The target is a glutamyl-tRNA amidotransferase from Alphaproteobacteria, possibly a single domain of it.

Target sequence: MSLENKIDLKLTEALKNKEKNIFPTLRLIISAIKDLKISKKVREGYLKDNEVIGILKKMIKQRNDSCEAYKKAGRDDLLNNEKKEIEIINEFLPTQLNENETAKLCEDIVKNTNSNSMKDMGKVMGALKTKHGDILDFSVVNRILKTLLNK

The site lies on the target's N-terminal helices and the loop that follows them. The binder is a helical miniprotein of 70 residues.

Starting binder: SPEDEAKRREARRVVRELREALKAVDVERIADSLPRMIELEAQGYAKGLAEPLQVRRQLPAVLERIEEAQ

Folding the sequences together gives this model.
Amino acid sequence: MSLENKIDLKLTEALKNKEKNIFPTLRLIISAIKDLKISKKVREGYLKDNEVIGILKKMIKQRNDSCEAYKKAGRDDLLNNEKKEIEIINEFLPTQLNENETAKLCEDIVKNTNSNSMKDMGKVMGALKTKHGDILDFSVVNRILKTLLNK
Amino acid sequence: SPEDEAKRREARRVVRELREALKAVDVERIADSLPRMIELEAQGYAKGLAEPLQVRRQLPAVLERIEEAQ
């Protein structure tokens, strides 16, 4: 069963159980999926799981940026709402690697590609995205790679 | 097979029901028919039907109307 199908089924559960607290977030996810399908001219079938994961990660990043702004503004009510939306979206993502696990993957890719400087950043980032993109936070990856490659 | 043909007939019926439920903004009918459409699509019994894509395109707007009514 595809990730898109799992999201659709969660919507039907929310409708049946009248879960009004998660419904608006699910609608935004479904709308973003529809928009991507239109943009890619998909006429039949489902998006690939990595395409859906990309949508979800973009939505989380946008909400994390808002959380930072609301925290600085002292808007705890808005901050809590954004955190609840992030929790809902995270339910559909595969488990993300923590910082230590991310660092180990970065070190392995740097070693396996014989990379040793910032000119190698694009090559290393590309390999990480291809092999492990679904489970990595690329802001964390960028920081770690700068440490490993800035010699 | 007769079972496969029955499921294809069911897929057409379920998709039509879902379209009608969406037009009526009928939450219970949507919640009842949408999971079955998804199951039949995943099993391949909706292949060649244009209506499942049309339903999915209409779904966000109908959900927004449901939210506003609540």
């Amino acid at each position: 069963m595809s990730l898109e199908n799992k999201i659709d089924l969660k919507l039907t559960e929310a409708l049946k159980n009248k879960e009004k607290n998660i419904f608006p977030t699910l609608r935004l996810i479904i709308s973003a999926i529809k928009d991507l399908k239109i943009s890619k001219k998909v006429r039949e079938g489902y998006l690939k799981d990595n395409e859906v994961i990309g949508i979800l990660k973009k939505m989380i990043k946008q909400r994390n940026d808002s959380c930072e702004a609301y925290k600085k503004a002292g808007r705890d009510d808005l901050l809590n709402n954004e955190k609840k939306e992030i929790e809902i979206i995270n339910e559909f993502l595969p488990t993300q690697l923590n910082e230590n696990e991310t660092a180990k993957l970065c070190e392995d890719i740097v070693k396996n590609t014989n990379s040793n400087s910032m000119k190698d950043m694009g090559k290393v980032m590309g390999a990480l995205k291809t092999k492990h993109g679904d489970i990595l936070d690329f802001s964390v990856v960028n920081r770690i790679l700068k440490t490993l490659l800035n010699k | 097979s007769p079972e496969d043909e029955a499921k294809r007939r069911e897929a057409r019926r379920v998709v039509r029901e879902l379209r009608e439920a969406l037009k009526a903004v009928d939450v219970e009918r949507i919640a009842d028919s949408l999971p079955r459409m998804i199951e039949l699509e995943a099993q391949g019994y909706a292949k060649g039907l244009a209506e499942p894509l049309q339903v999915r395109r209409q779904l966000p707007a109908v959900l927004e109307r449901i939210e506003e009514a609540q």

Every structure and outcome here is computed, not measured. Each variant mutates the parent sequence, the best binder up to that point, and is compared with it.

## Variant 1

Does L34->R + I38->R improve, impair or maintain binding?

Prediction: It likely impairs binding severely. In the parent's second helix, L34 rests on target T12, and I38 on target D8 and L9. With both arginines, no reliable complex emerges. Long, charged side chains probably suit this close-packed patch poorly, though either could be responsible.

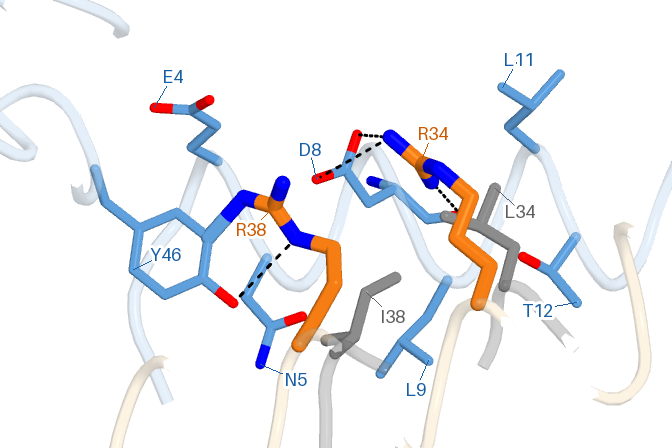
L34->R + I38->R near target D8, L9 and T12, with old side chains gray, new ones orange and target residues blue. Only one of the repeated predictions is pictured each time, with dashes for its possible hydrogen bonds; a bond that most other predictions lack is treated as absent in the text.

## Variant 2

With E5->R + L53->D, would the complex be more or less stable?

Prediction: More stable. Binder position 5 makes no lasting contact either way. In the third helix, L53 lay against target R43, whereas D53 meets target E44 and hydrogen-bonds to the G45 backbone. A shorter side chain may fit this loop better, but neither mutation is tested alone. Both enter the parent sequence.

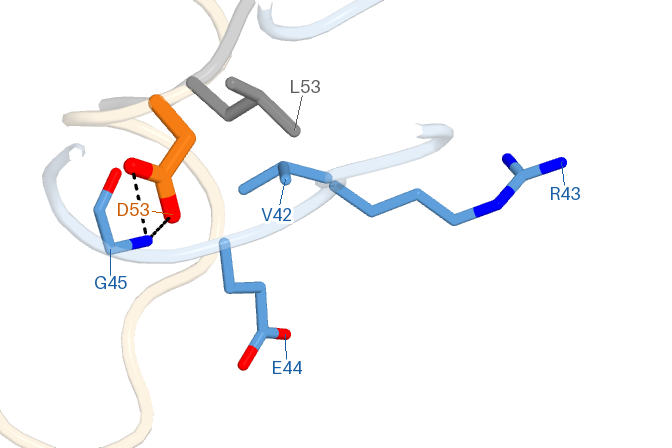
L53->D beside target R43, E44 and G45.

## Variant 3

Is binding preserved in the I38->M variant?

Prediction: No, it is reduced. Methionine keeps isoleucine's contacts with target D8 and L9 but misses N5. Binder R56 gains a hydrogen bond to target Y46, while D53 loses its bond to G45. A flexible, unbranched chain may seat the helix less firmly.

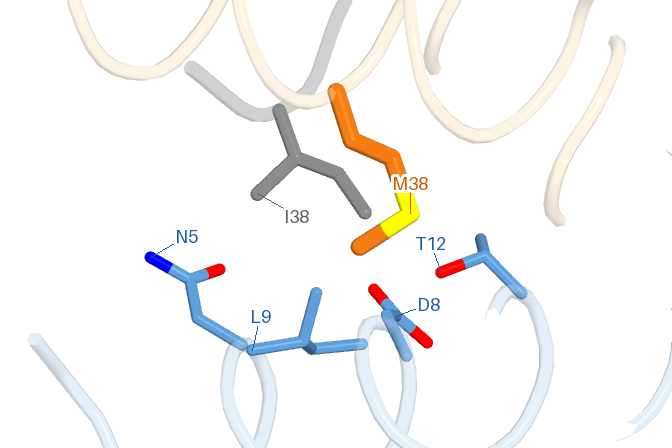
I38->M near target N5, D8 and L9.

## Variant 4

Is I38->T + L49->I expected to increase affinity?

Prediction: No, a decrease is expected. T38 retains target N5 and L9 but gives up D8, and I49, in a binder loop, only grazes target E44. The binder's third helix also loses packing against target F23, R27 and K34, which may explain the decline.

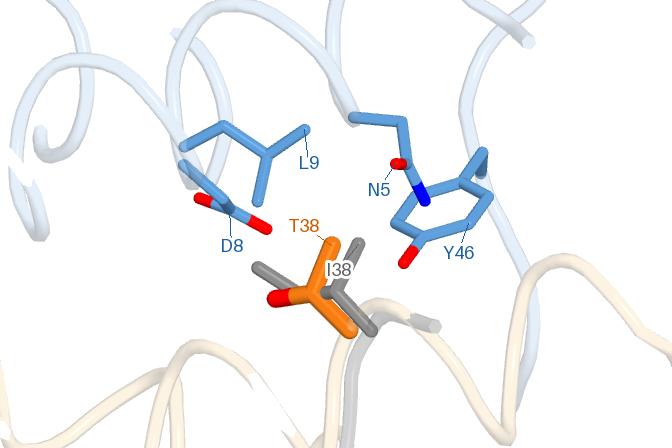
I38->T near target N5, D8 and L9.

## Variant 5

Estimate the effect of P35->A + I38->T on binding.

Prediction: It likely improves greatly. A35 sits on target T12 as proline did, T38 again touches target N5 and L9, and binder D32 gains a salt bridge to target K16. Alanine restores a backbone hydrogen-bond donor and may steady the helix. The contrast with variant 4 points toward P35->A without isolating it. Both mutations are kept.

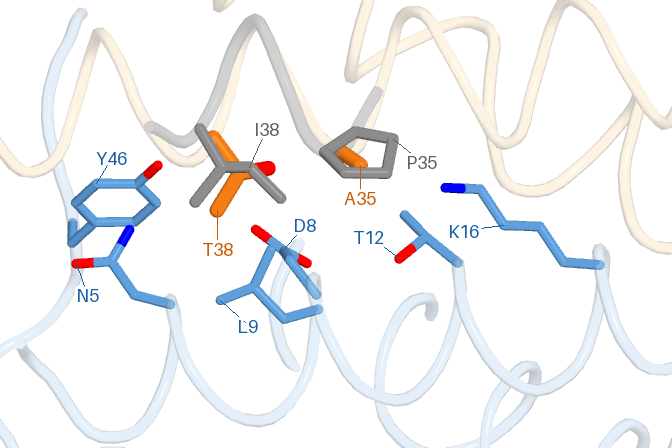
P35->A + I38->T near target N5, L9, T12 and K16.

## Variant 6

Would R56->K make the complex more or less stable?

Prediction: About equally stable. Lysine reproduces the salt bridge from the binder's third helix to target D8, suggesting that either positive side chain serves. The parent keeps R56.

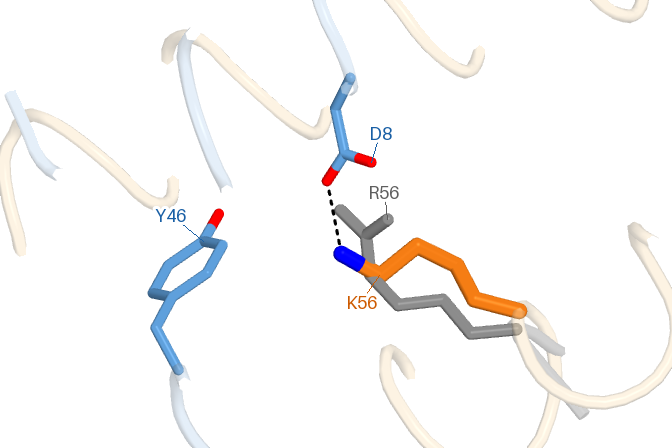
R56->K beside target D8 and Y46.

## Variant 7

Does binding survive T38->F + I66->P?

Prediction: It is greatly reduced. F38 lies on target D8 and T12 instead of N5 and L9, and P66 loses isoleucine's contact with target F23. The ring may be too bulky, and proline may disrupt the third helix; their effects cannot be separated.

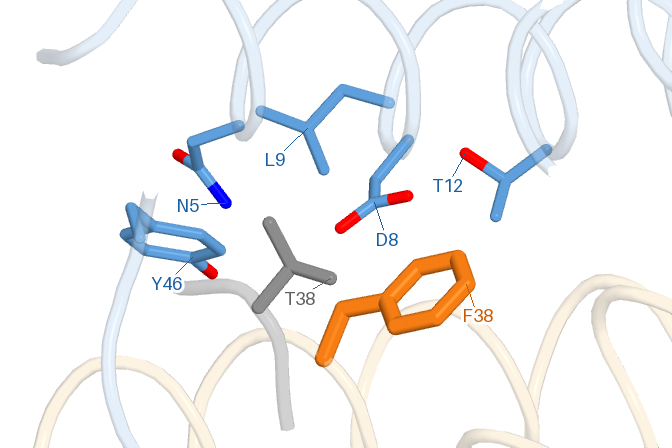
T38->F near target N5, D8, L9 and T12.

## Variant 8

Should L49->R raise affinity?

Prediction: No change is expected. L49 only brushes target E44, while R49 forms a backbone hydrogen bond with it. No salt bridge appears, so the new charge seems to go unused. The parent keeps L49.

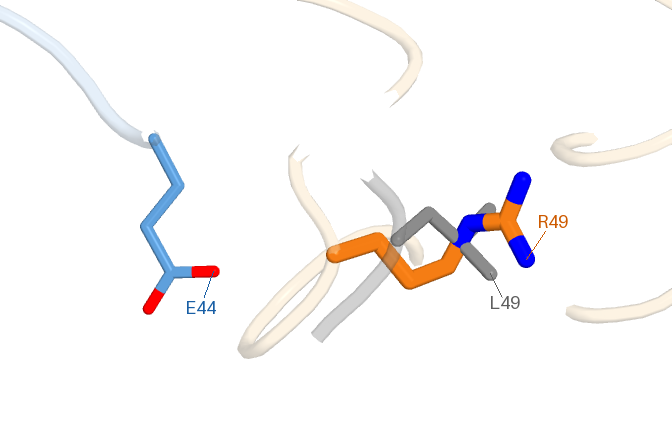
L49->R beside target E44.

## Variant 9

Does E67->W improve, impair or maintain binding?

Prediction: It likely impairs binding sharply. Near the end of the third helix, tryptophan still covers target F23 and P24 but cannot replace glutamate's salt bridge to target R27. Binder E64 pairs with R27 instead, apparently without making up the loss.

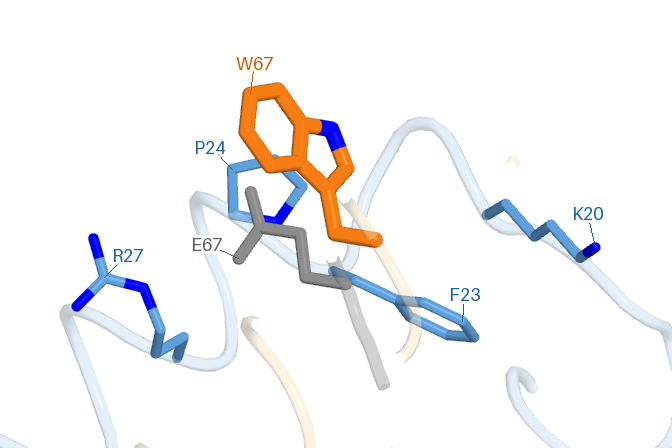
E67->W near target F23, P24 and R27.

## Variant 10

If D32->Y went into the binder, how stable would the complex be?

Prediction: About as stable as before. The second helix trades a salt bridge with target K16 for packing against that same lysine. The ring's contact may compensate for the lost charge pair. D32 stays.

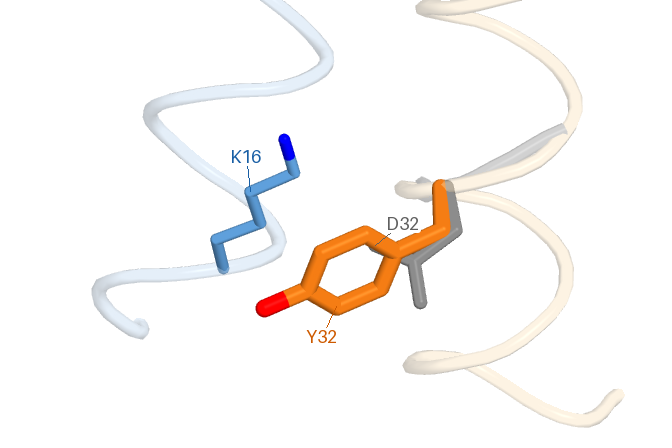
D32->Y beside target K16.

## Variant 11

Is binding preserved with A31->R?

Prediction: No, it falls steeply. A31, in the second helix, nestles against target L15 and K16. The variant docks differently, with R31 forming salt bridges to target E82 and E85, close to the like charge of target R63. Arginine probably cannot fit the original spot.

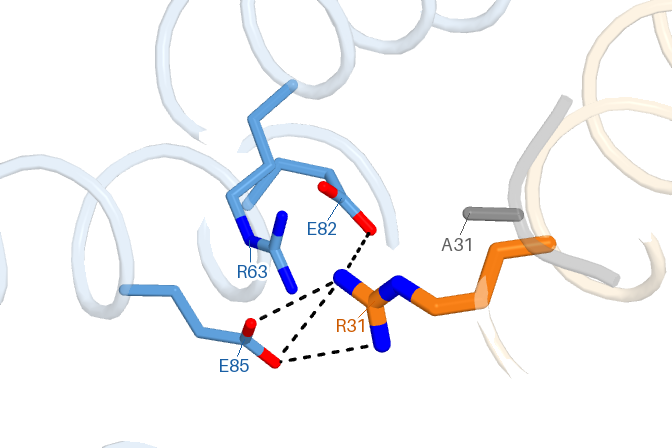
A31->R near target R63, E82 and E85, with the two binders superimposed.

## Variant 12

Is A31->W + D53->V expected to increase affinity?

Prediction: No, a large decrease is expected. In the parent, A31 touches target L15 and K16, and D53 touches target R43 and E44. The variant has no dependable docking arrangement. Crowding at 31 would agree with variant 11, but this pair alone cannot establish it.

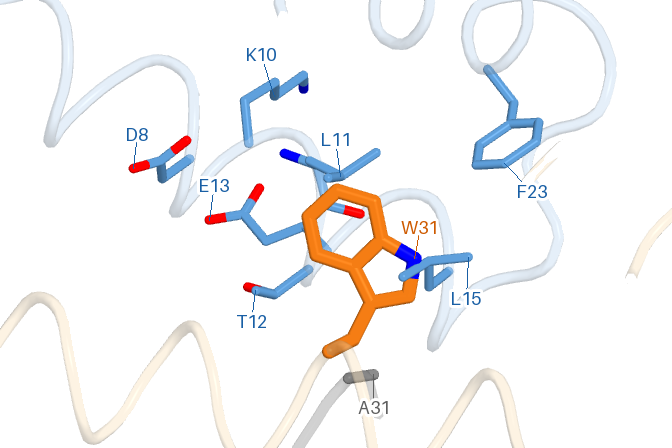
A31->W near target L11, T12 and L15, with the two binders superimposed.

## Variant 13

Estimate how D53->V alone affects binding.

Prediction: It likely improves binding. Valine gives up a hydrogen bond to the target E44 backbone but still packs against R43 and E44, and binder L59 gains target I30. Valine is short, like aspartate, and may benefit from placing no negative charge beside E44. This implicates W31 in variant 12's decline. V53 joins the parent sequence.

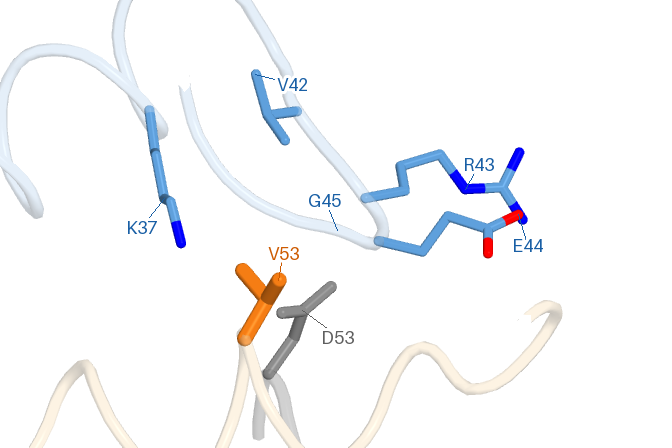
D53->V beside target R43, E44 and G45.

## Variant 14

Would L59->P + P60->T leave the complex more or less stable?

Prediction: Much less stable. In the parent, L59 touches target I30, and P60 lies across target I30, S31 and K34. No credible complex is found for the variant. Moving the proline one position may distort the third helix, while also replacing two packing side chains.

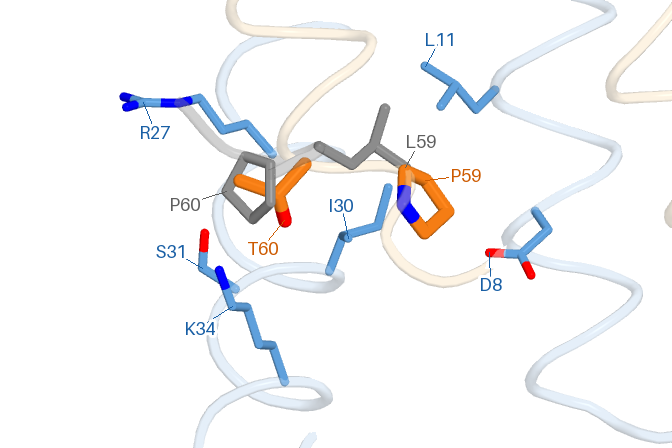
L59->P + P60->T near target I30, S31 and K34.

## Variant 15

Is binding retained in the L34->K + R56->Q variant?

Prediction: No, it is heavily reduced. Lysine puts a charge where leucine packed on target T12, and neutral glutamine cannot keep the salt bridge to target D8. Either change could explain why the model settles on no trustworthy placement.

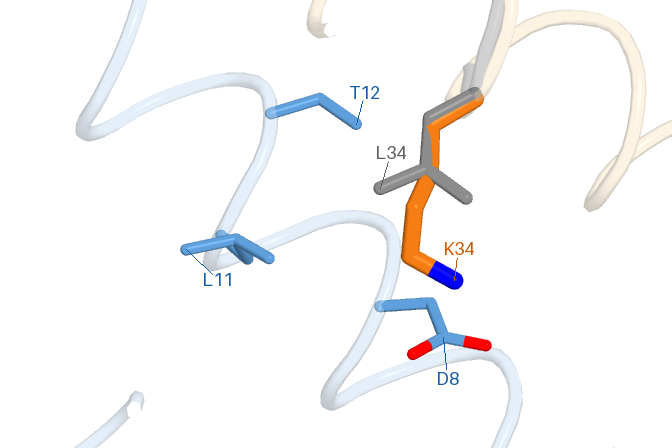
L34->K near target D8, L11 and T12, with the two binders superimposed.

## Variant 16

Should L59->A + E67->V raise affinity?

Prediction: No, a large drop is expected. A59 no longer reaches target I30. V67 trades target P24 and the R27 salt bridge for contacts with K18 and F23. The binder shifts, and its second helix loses contacts with target T12 and L15. As in variant 9, E64 takes over R27 without a rescue, although A59 may share the blame.

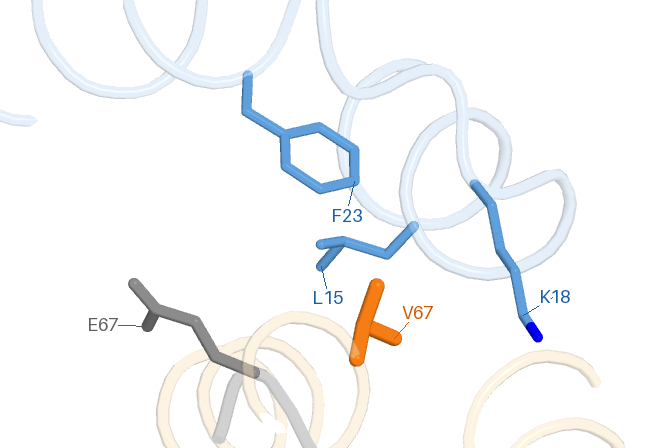
E67->V near target L15, K18 and F23, with the two binders superimposed.

## Variant 17

Does P60->V improve, impair or maintain binding?

Prediction: It likely impairs binding greatly. Valine keeps target I30 and S31 but exchanges K34 for R27. Binder R57 also loses target K34, and V53 leaves target R43 and E44 for I38. Proline's compact ring may set how the third helix lies on the target.

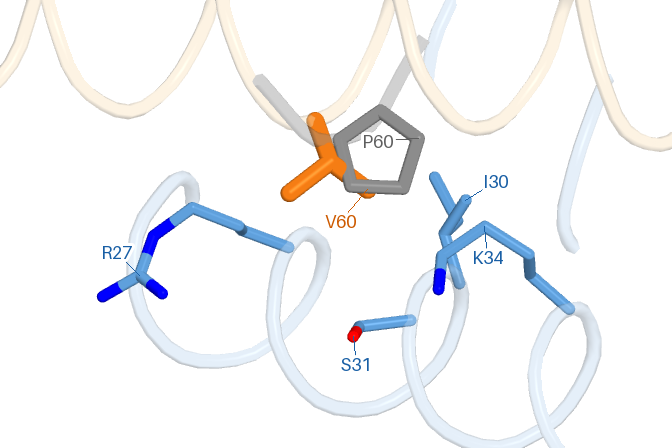
P60->V near target R27, I30, S31 and K34.

## Variant 18

With L34->Y + K47->L, would the complex be more or less stable?

Prediction: Much less stable. Y34 keeps target T12, adds L11 and hydrogen-bonds to D8, while binder loop position 47 skims target E44 before and after. Binder R57 and L59, however, lose target K34 and I30. The larger ring may push the third helix away, though L47 is not ruled out.

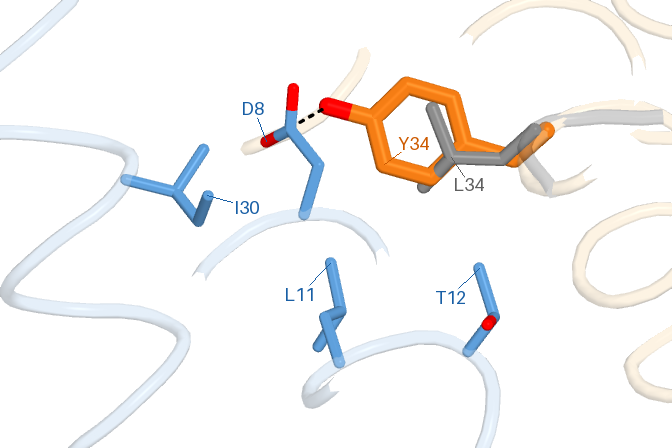
L34->Y near target D8, L11, T12 and I30.

## Variant 19

Is binding preserved with A50->E + E64->F?

Prediction: Yes, essentially preserved. Both positions lie in the third helix. E50 forms a salt bridge with target R43, which alanine hardly reached, and F64 packs on target R27 as glutamate did. The contacts do not explain why the new bridge brings no net gain. Neither mutation is kept.

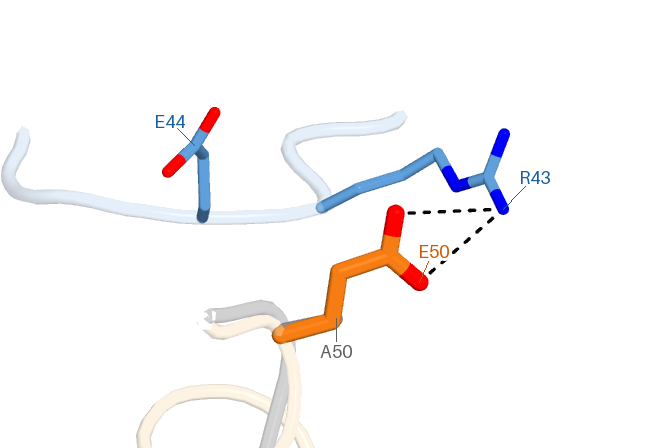
A50->E beside target R43 and E44.

## The best design

The best design is variant 13, which carries E5->R + P35->A + I38->T + L53->V. It has a confidently modelled interface and is predicted to bind far better than the starting binder.

Final binder: SPEDRAKRREARRVVRELREALKAVDVERIADSLARMTELEAQGYAKGLAEPVQVRRQLPAVLERIEEAQ

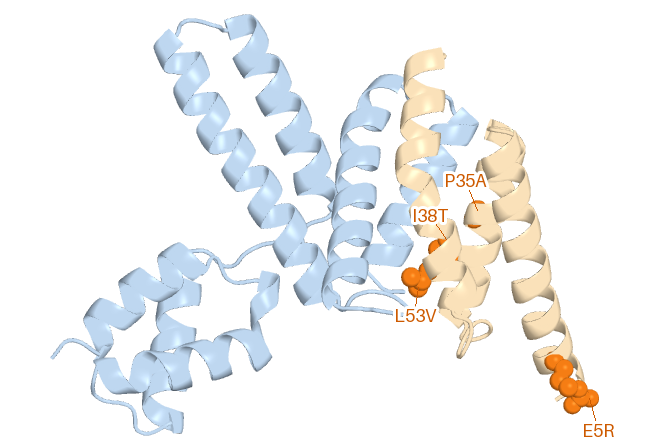
The final complex, with the target pale blue, the binder pale orange and side chains that differ from the start as orange spheres.

## What this target wants

Along the binder's second helix, the predictions favor small or aliphatic side chains: A31 against target L15 and K16, L34 and A35 against T12, and T38 against N5, D8 and L9. Support for A35 and T38 applies to the pair.

Along the third helix, they favor V53 on target R43 and E44, L59 on I30, and P60 across I30, S31 and K34. Binder L63, never mutated, covers target L11, L15 and R27. Two salt bridges flank this packing: arginine or lysine at 56 with target D8, and glutamate at 67 with target R27. Binder positions 32, 49, 50 and 64 appear more tolerant.

The predictions argue against large residues at 31, replacing P60 and losing the acid at 67. On evidence from paired mutations, they also disfavor charged or aromatic residues at 34 and 38, and new prolines in the third helix. An extra hydrogen bond or salt bridge does not by itself improve predicted binding; keeping both helices seated appears to matter more.